# Residue replacements in a minibinder against ribosomal protein uL6

The target is large ribosomal subunit protein uL6 from Synechococcus sp.

Target sequence: MSRIGRRPIALPAKVEIQIDGQHIAVKGPKGQLSRSLPPLITVQQNAQMLTVSRLNDSRPARQLHGLCRTLVANMVDGVSKGFERRLELVGVGYRAAIQGSKLVLNVGYSHPVEIPFPPGIQIAVEGNNIIVVSGTDKELVGNTAARIRAVRPPEPYKGKGIRYLGEQVRRKAGKSGKAKK

Starting binder sequence: GYEEALLDSKNFVKNKLDAGEESDEEIVKSLFAFYKKWVEERGEDPLEIDTEEEARQLFIVLKGFYLLQQ

Folding the sequences together gives this model.
């Protein structure tokens, strides 16, 4: 009997999983996600629990097992409660707005930057300076938030730009730029 | 932890492969540097990757996973 992962994944109420060979799909209140698993990894449902297992103890199998368990857990959470990331605009005159299904950023360039919502992603703006990215796919939410931040990353002196809410912006030096003595 | 390090490494490799700007060997070198920085920042070495060859073996696994998702 292969070693079964230490932490089974609990299925919340209203979350259903379909396992068809190596292909899994999860469906819940927030939507649905699907993914293919490598051959060394299996998933079994027993009641309201999922168990992710590996076929052997080789290093690739252990690596894939850890990765796949985490990804399946994230899929369950995503379709159940969803994921979100919040970003903050810092700077005079910097603002964000929603136009239809596009995010419009005014962050110091000569023209606004427009970002269409990726499929499965919702973007909202609160108080013209907080951007909320949400969706069922944790990786897509994270990547979308990173793309928005990359439009104008925080600069190291005043922190002007787009940052994750609560992000510690790495400063080069608070006193940089003093004249040579 | 182990699972966090794997997920971060997977996302690093996926982003490099999506960009399509580097050869596999360039990505392996970048992955090794990424992981050493990851270890330095967190003070733990859960994947036990100490050499570029070990990073290459992880890259092979992660690229295989990436291609499966296409």
């Amino acid at each position: 009997m292969s070693r079964i992962g230490r932490r089974p994944i609990a299925l919340p109420a209203k979350v259903e999983i379909q396992i068809d060979g190596q292909h899994i799909a999860v469906k819940g209140p927030k939507g649905q996600l699907s993914r293919s698993l490598p051959p060394l990894i299996t998933v079994q449902q027993n009641a309201q629990m999922l168990t992710v297992s590996r076929l052997n103890d080789s290093r690739p199998a252990r690596q894939l097992h850890g990765l796949c368990r985490t990804l399946v857990a994230n899929m369950v959470d995503g379709v159940s409660k969803g994921f979100e990331r919040r970003l903050e605009l810092v700077g005079v005159g910097y603002r964000a707005a929603i136009q239809g299904s596009k995010l419009v950023l005014n962050v110091g360039y000569s023209h606004p930057v427009e970002i269409p919502f990726p499929p499965g992603i919702q973007i909202a703006v609160e108080g013209n300076n907080i951007i909320v990215v949400s969706g069922t796919d944790k990786e897509l939410v994270g990547n979308t938030a990173a793309r928005i931040r990359a439009v104008r990353p925080p600069e190291p002196y005043k922190g002007k730009g787009i940052r994750y809410l609560g992000e510690q912006v790495r400063r080069k030096a608070g006193k940089s730029g003093k004249a040579k003595k | 932890g182990y699972e966090e390090a794997l997920l971060d490494s997977k996302n690093f490799v996926k982003n490099k492969l999506d960009a399509g700007e580097e050869s596999d060997e360039e990505i392996v070198k970048s992955l090794f540097a990424f992981y050493k920085k990851w270890v330095e920042e967190r003070g733990e070495d859960p994947l036990e990757i100490d050499t570029e060859e070990e990073a290459r073996q992880l890259f092979i696994v992660l690229k295989g996973f990436y291609l499966l998702q296409q």

All structures and binding effects described here, however plausible, are computed predictions and have not been measured.

## The end of binder helix 3

The first variant changes binder Ser23 to Thr and Gln69 to Asn. Ser23, in a loop, has no steady target contact, while Gln69 in helix 3 lies against target Arg35 and hydrogen-bonds to it and to the Ser36 backbone. Predicted binding is about the same, so the starting sequence remains the working design. Asn69 keeps the backbone bond but not the bond to Arg35, which suggests that the latter is dispensable.

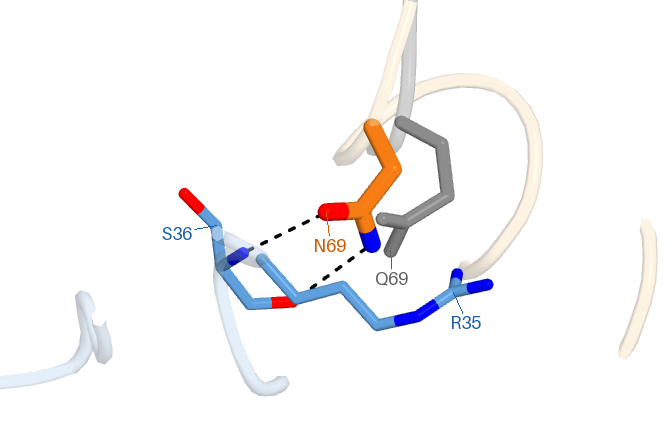
Binder Gln69 to Asn beside target Arg35 and Ser36, with the old side chain gray, the new one orange and target residues blue. In every panel, a dashed line is a polar contact in that particular model; the text counts only contacts that most of the models share.

Next, Leu47 to Asp is paired with Leu68 to Gln. Loop residue Leu47 makes a backbone hydrogen bond to target Arg59, and Leu68 rests on target Ser36, Leu37 and Pro38. The pair is predicted to be harmless but brings no gain and is not kept. Asp47 retains the backbone bond and adds a hydrogen bond to target Gln63, while Gln68 trades its packing for a bond to the Ser36 backbone. Polar gains may offset the lost nonpolar contact.

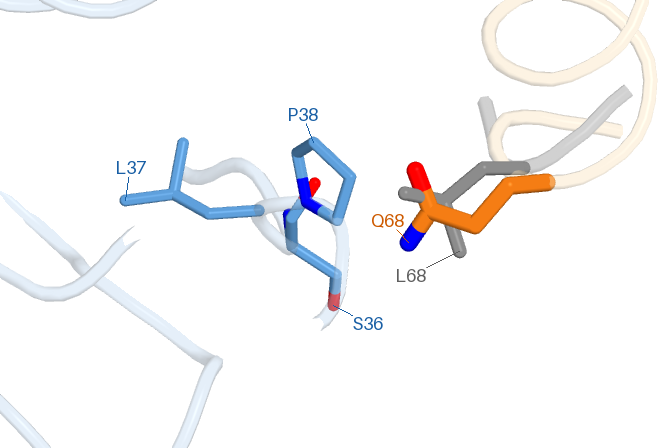
Binder Leu68 to Gln, with target Ser36, Leu37 and Pro38.

## The middle of helix 3 and positions around the interface

Lys37 to Glu, in helix 2, and Ile60 to Gln, in helix 3, alter residues with no persistent target contact. This variant comes out ahead in the prediction and becomes the working design. Neither new side chain engages the target steadily, so contacts do not explain the gain.

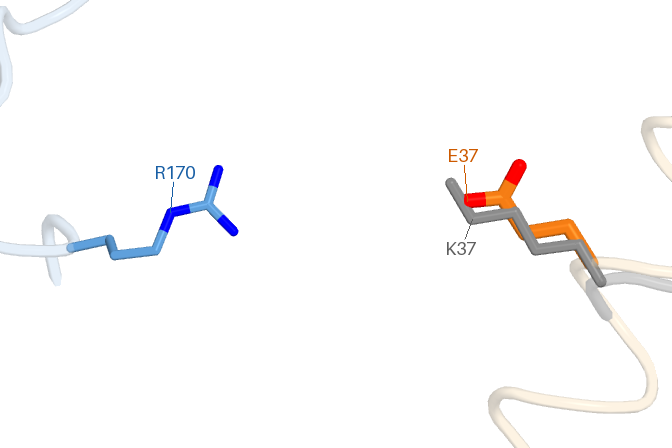
Binder Lys37 to Glu, with target Arg170.

Leu47 to Trp and Val61 to Phe affect the loop residue bonded to target Arg59 and a helix 3 residue seated on target Pro60 and Leu64. The variant ranks far worse and is dropped. It cannot be placed reliably on the target. An aromatic ring may be too large for the space valine occupies, although the tryptophan could also be responsible.

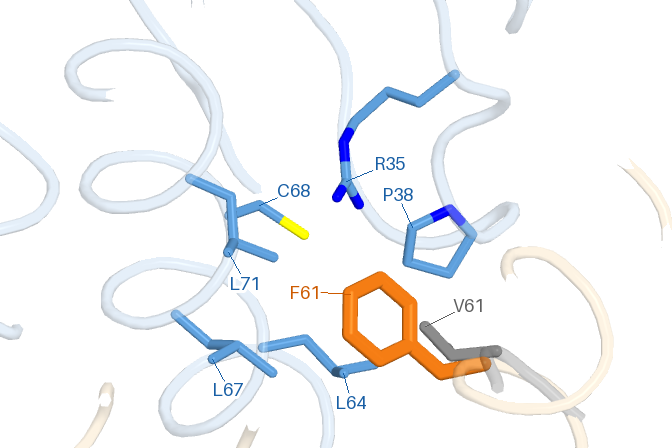
Binder Val61 to Phe, with the old binder overlaid on the new pose, near target Arg35, Pro38, Leu64, Leu67, Cys68 and Leu71.

Ser9 to Asn, in helix 1, is combined with Ser23 to Thr; neither serine has a steady target partner. Predicted binding is slightly stronger, and both replacements are carried forward. The new residues also lack steady contacts, but binder Lys10 no longer sits close to target Arg35. Less repulsion between these positive charges may contribute.

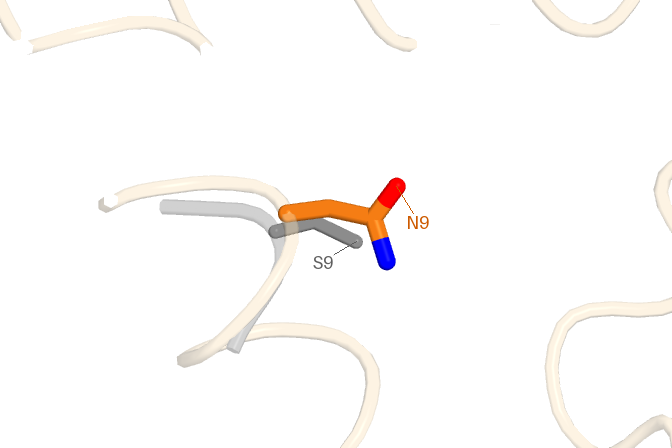
Binder Ser9 to Asn, with no target residue near enough to draw.

The following variant makes Tyr2 to Glu and Val61 to Leu. Tyr2, in helix 1, grazes target Arg62, Gln63 and Gly66, while Val61 meets Pro60 and Leu64. It is expected to be a much weaker binder and is set aside. Leu61 keeps the valine's partners, but binder Glu2 and Glu3 now reach the target's N-terminal residues. Binder Glu3 loses its salt bridge to target Arg69, Leu6 leaves target Gly66, and Glu48 loses its backbone bond to target Arg59. The binder appears to shift, and either replacement could be the cause.

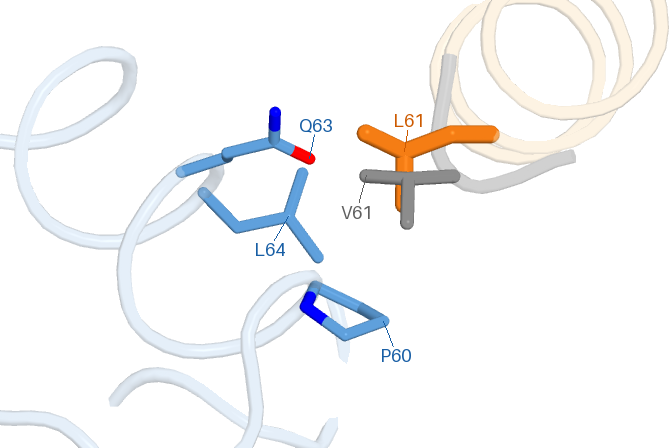
Binder Val61 to Leu, with target Pro60, Gln63 and Leu64.

Ser30 to Glu and Arg42 to His both fall in helix 2, at positions without stable target contacts. The prediction is essentially unchanged, and so is the working design. Binder Asn11 gains a hydrogen bond to target Glu139, but the new residues themselves find no steady partner, which may be why little changes.

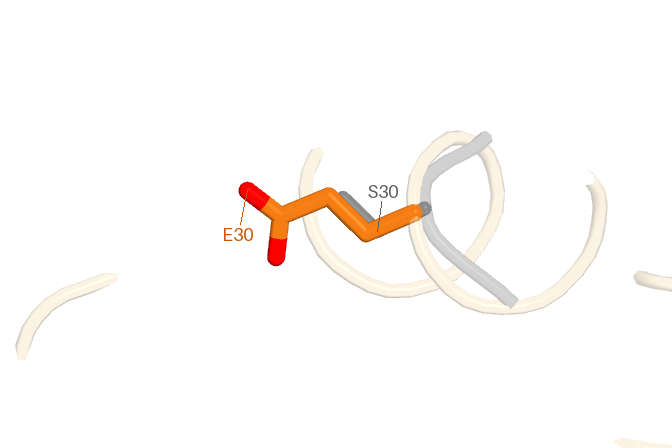
Binder Ser30 to Glu, with no target residue within drawing range.

## The start of helix 1, together with helix 3

Glu3 to Tyr is tested with Gln57 to Glu. Glu3 forms salt bridges with target Arg7 and Arg69, lies against Gly66 and Thr70, and hydrogen-bonds to Thr70. Gln57, in helix 3, only brushes target Arg59. Predicted binding is far weaker, and the variant is discarded. No dependable bound arrangement emerges. Removing a carboxylate from beside the arginines is a likely cause, though it is not tested alone.

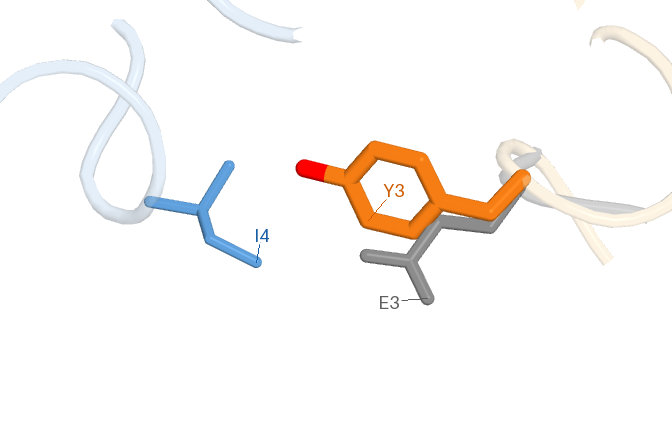
Binder Glu3 to Tyr near target Ile4, with the old binder superimposed on the new pose.

Glu3 to Asp shortens the same arginine-binding side chain, while Gln69 to Asn shortens the one bonded to the target Ser36 backbone. This variant falls far behind in the prediction and is not retained. Asp3 still bonds to target Thr70 but forms neither salt bridge, and binder Leu6 and Lys10 lose packing against the target helix. Since Asn69 is tolerated in the first variant, the likelier explanation is that aspartate has the charge but lacks the reach.

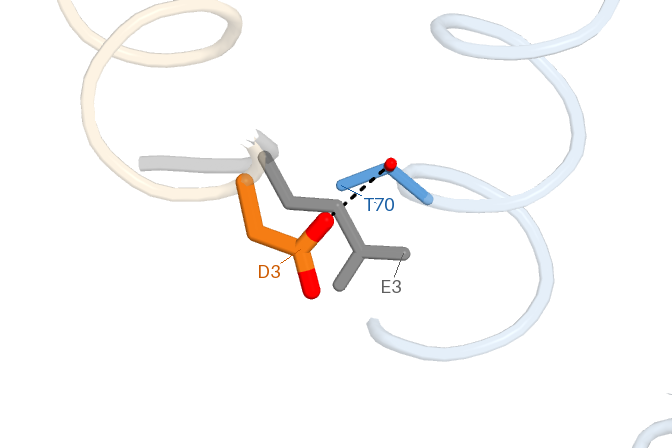
Binder Glu3 to Asp near target Thr70, with the old binder overlaid on the new pose.

Tyr2 to Gln and Leu7 to Arg replace the tyrosine that skims target Arg62, Gln63 and Gly66 and a leucine in contact with target Leu71. Together they are predicted to be very harmful, and neither is kept. The binder's position becomes uncertain. Arginine plausibly suits the nonpolar Leu71 poorly, but the loss of tyrosine may matter too.

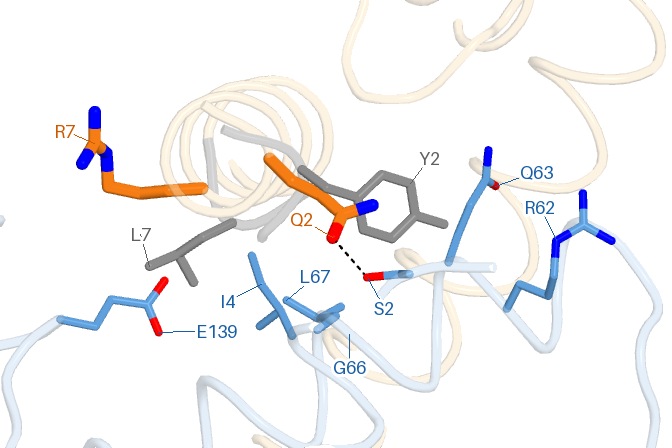
Binder Tyr2 to Gln and Leu7 to Arg, with target Ser2, Ile4, Arg62, Gln63, Gly66, Leu67 and Glu139.

In helix 3, Leu62 to Ile accompanies Gln69 to Tyr. Leu62 makes marginal contact with target Leu67, and Gln69 bonds to the target Ser36 backbone. The result ranks far worse, leaving the working design in place. Ile62 remains marginal, whereas Tyr69 gives up the backbone bond to lie against target Arg35 and Glu139, hydrogen-bonding to the latter. Binder Glu3 also loses its bond to target Thr70. The larger ring may displace the binder, or the beta-branched isoleucine may disturb its helix.

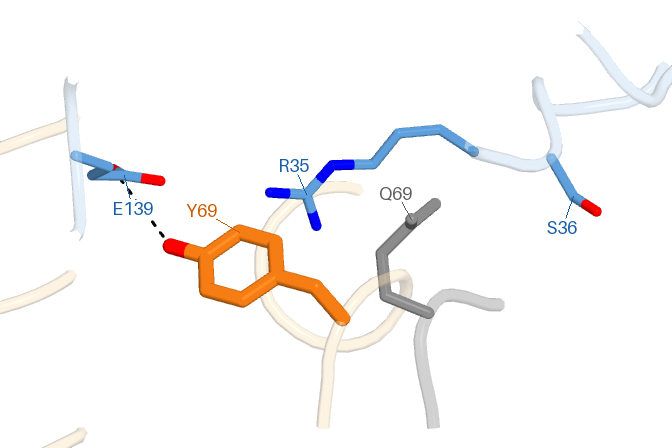
Binder Gln69 to Tyr, with target Arg35, Ser36 and Glu139.

## Helix 1 opposite target Glu139 and Asn143

Lys10 to Tyr is made together with Ala33 to Pro. Lys10 lies across target Leu67 and Leu71 and forms a salt bridge with Glu139; Ala33, in helix 2, has no steady target contact. Predicted binding is stronger, and both replacements enter the working design. Tyr10 rests on Leu67 without the salt bridge, and Pro33 stays out of steady contact. Binder Tyr2 now settles against target Arg62, and Asn15 hydrogen-bonds to target Asn143. An uncharged ring may seat helix 1 better, although an indirect effect of the proline cannot be excluded.

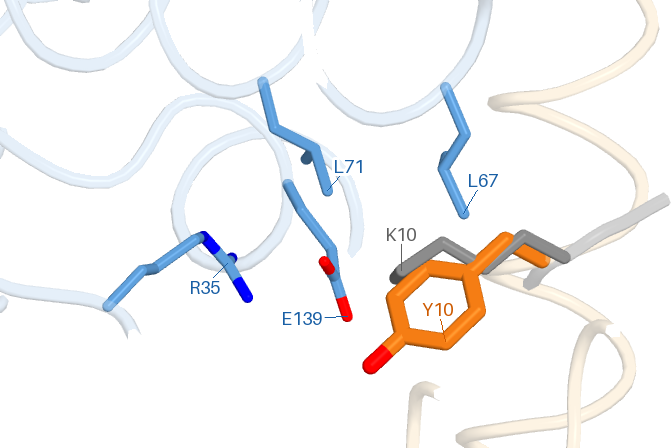
Binder Lys10 to Tyr, with target Arg35, Leu67, Leu71 and Glu139.

Asn15 to Leu and Glu48 to Trp change the partner of target Asn143 and a loop residue whose backbone bonds to target Arg59. The variant comes out slightly behind in the prediction and is not adopted. Trp48 preserves the backbone bond, but Leu15 only grazes Asn143, and binder Glu3 loses its bond to target Thr70. The missing hydrogen bonds may account for the small cost.

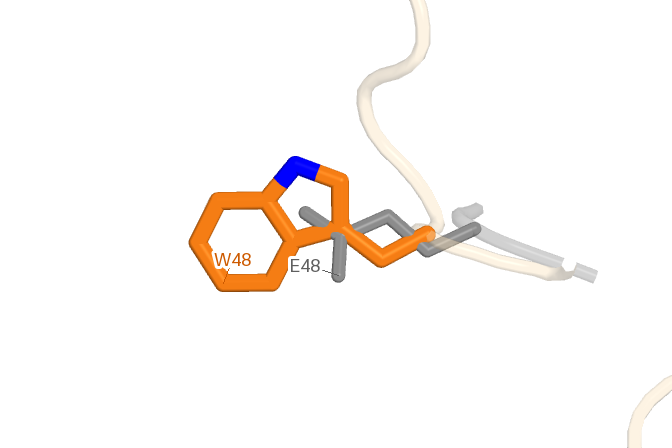
Binder Glu48 to Trp, with no target residue close enough to show.

Asn11 to Tyr and Gln57 to Tyr replace a residue lying against target Glu139 and one at the fringe of target Arg59. A slightly weaker binder is expected, so the working design stands. Tyr11 still meets Glu139, and Tyr57 has no steady partner. Binder Glu3 loses its salt bridge to target Arg7 and its bond to Thr70, and Asn15 releases target Asn143. New packing around Glu3 apparently does not make up for these losses.

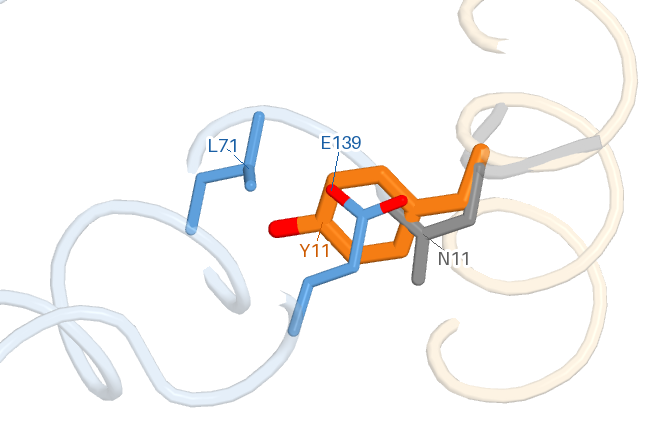
Binder Asn11 to Tyr, with target Leu71 and Glu139.

## The interface as a whole

The best design ranks far better than the start, and its interface is predicted with confidence. It carries Ser9 to Asn, Lys10 to Tyr, Ser23 to Thr, Ala33 to Pro, Lys37 to Glu and Ile60 to Gln.

Final binder sequence: GYEEALLDNYNFVKNKLDAGEETDEEIVKSLFPFYKEWVEERGEDPLEIDTEEEARQLFQVLKGFYLLQQ

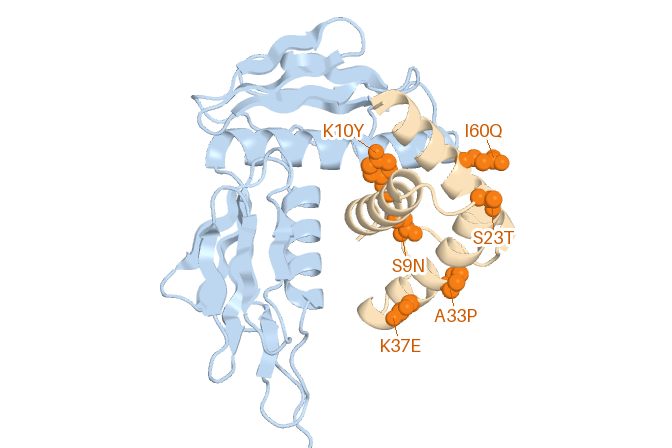
The final complex, with the target pale blue, the binder pale orange and side chains that differ from the start as orange spheres.

The predictions favor a nonpolar center, in which binder Leu6, Leu7, Tyr10, Val61 and Phe65 cover the target helix from Pro60 to Leu71, and Leu68 covers target Ser36 to Pro38. Polar contacts surround it. Position 3 appears to need both the charge and the length of glutamate to reach target Arg7 and Arg69. Binder Glu54 and the backbone at positions 47 and 48 hold target Arg59, while amide side chains at positions 15 and 69 bond to target Asn143 and the Ser36 backbone.

The predictions disfavor variants with aspartate or tyrosine at binder position 3, arginine at 7, larger residues at 61, tyrosine at 69 or the loss of Tyr2, although each is tested only alongside another replacement. The favored variants mostly alter positions without steady target contacts, and all leave Glu3 and the existing nonpolar interface residues in place.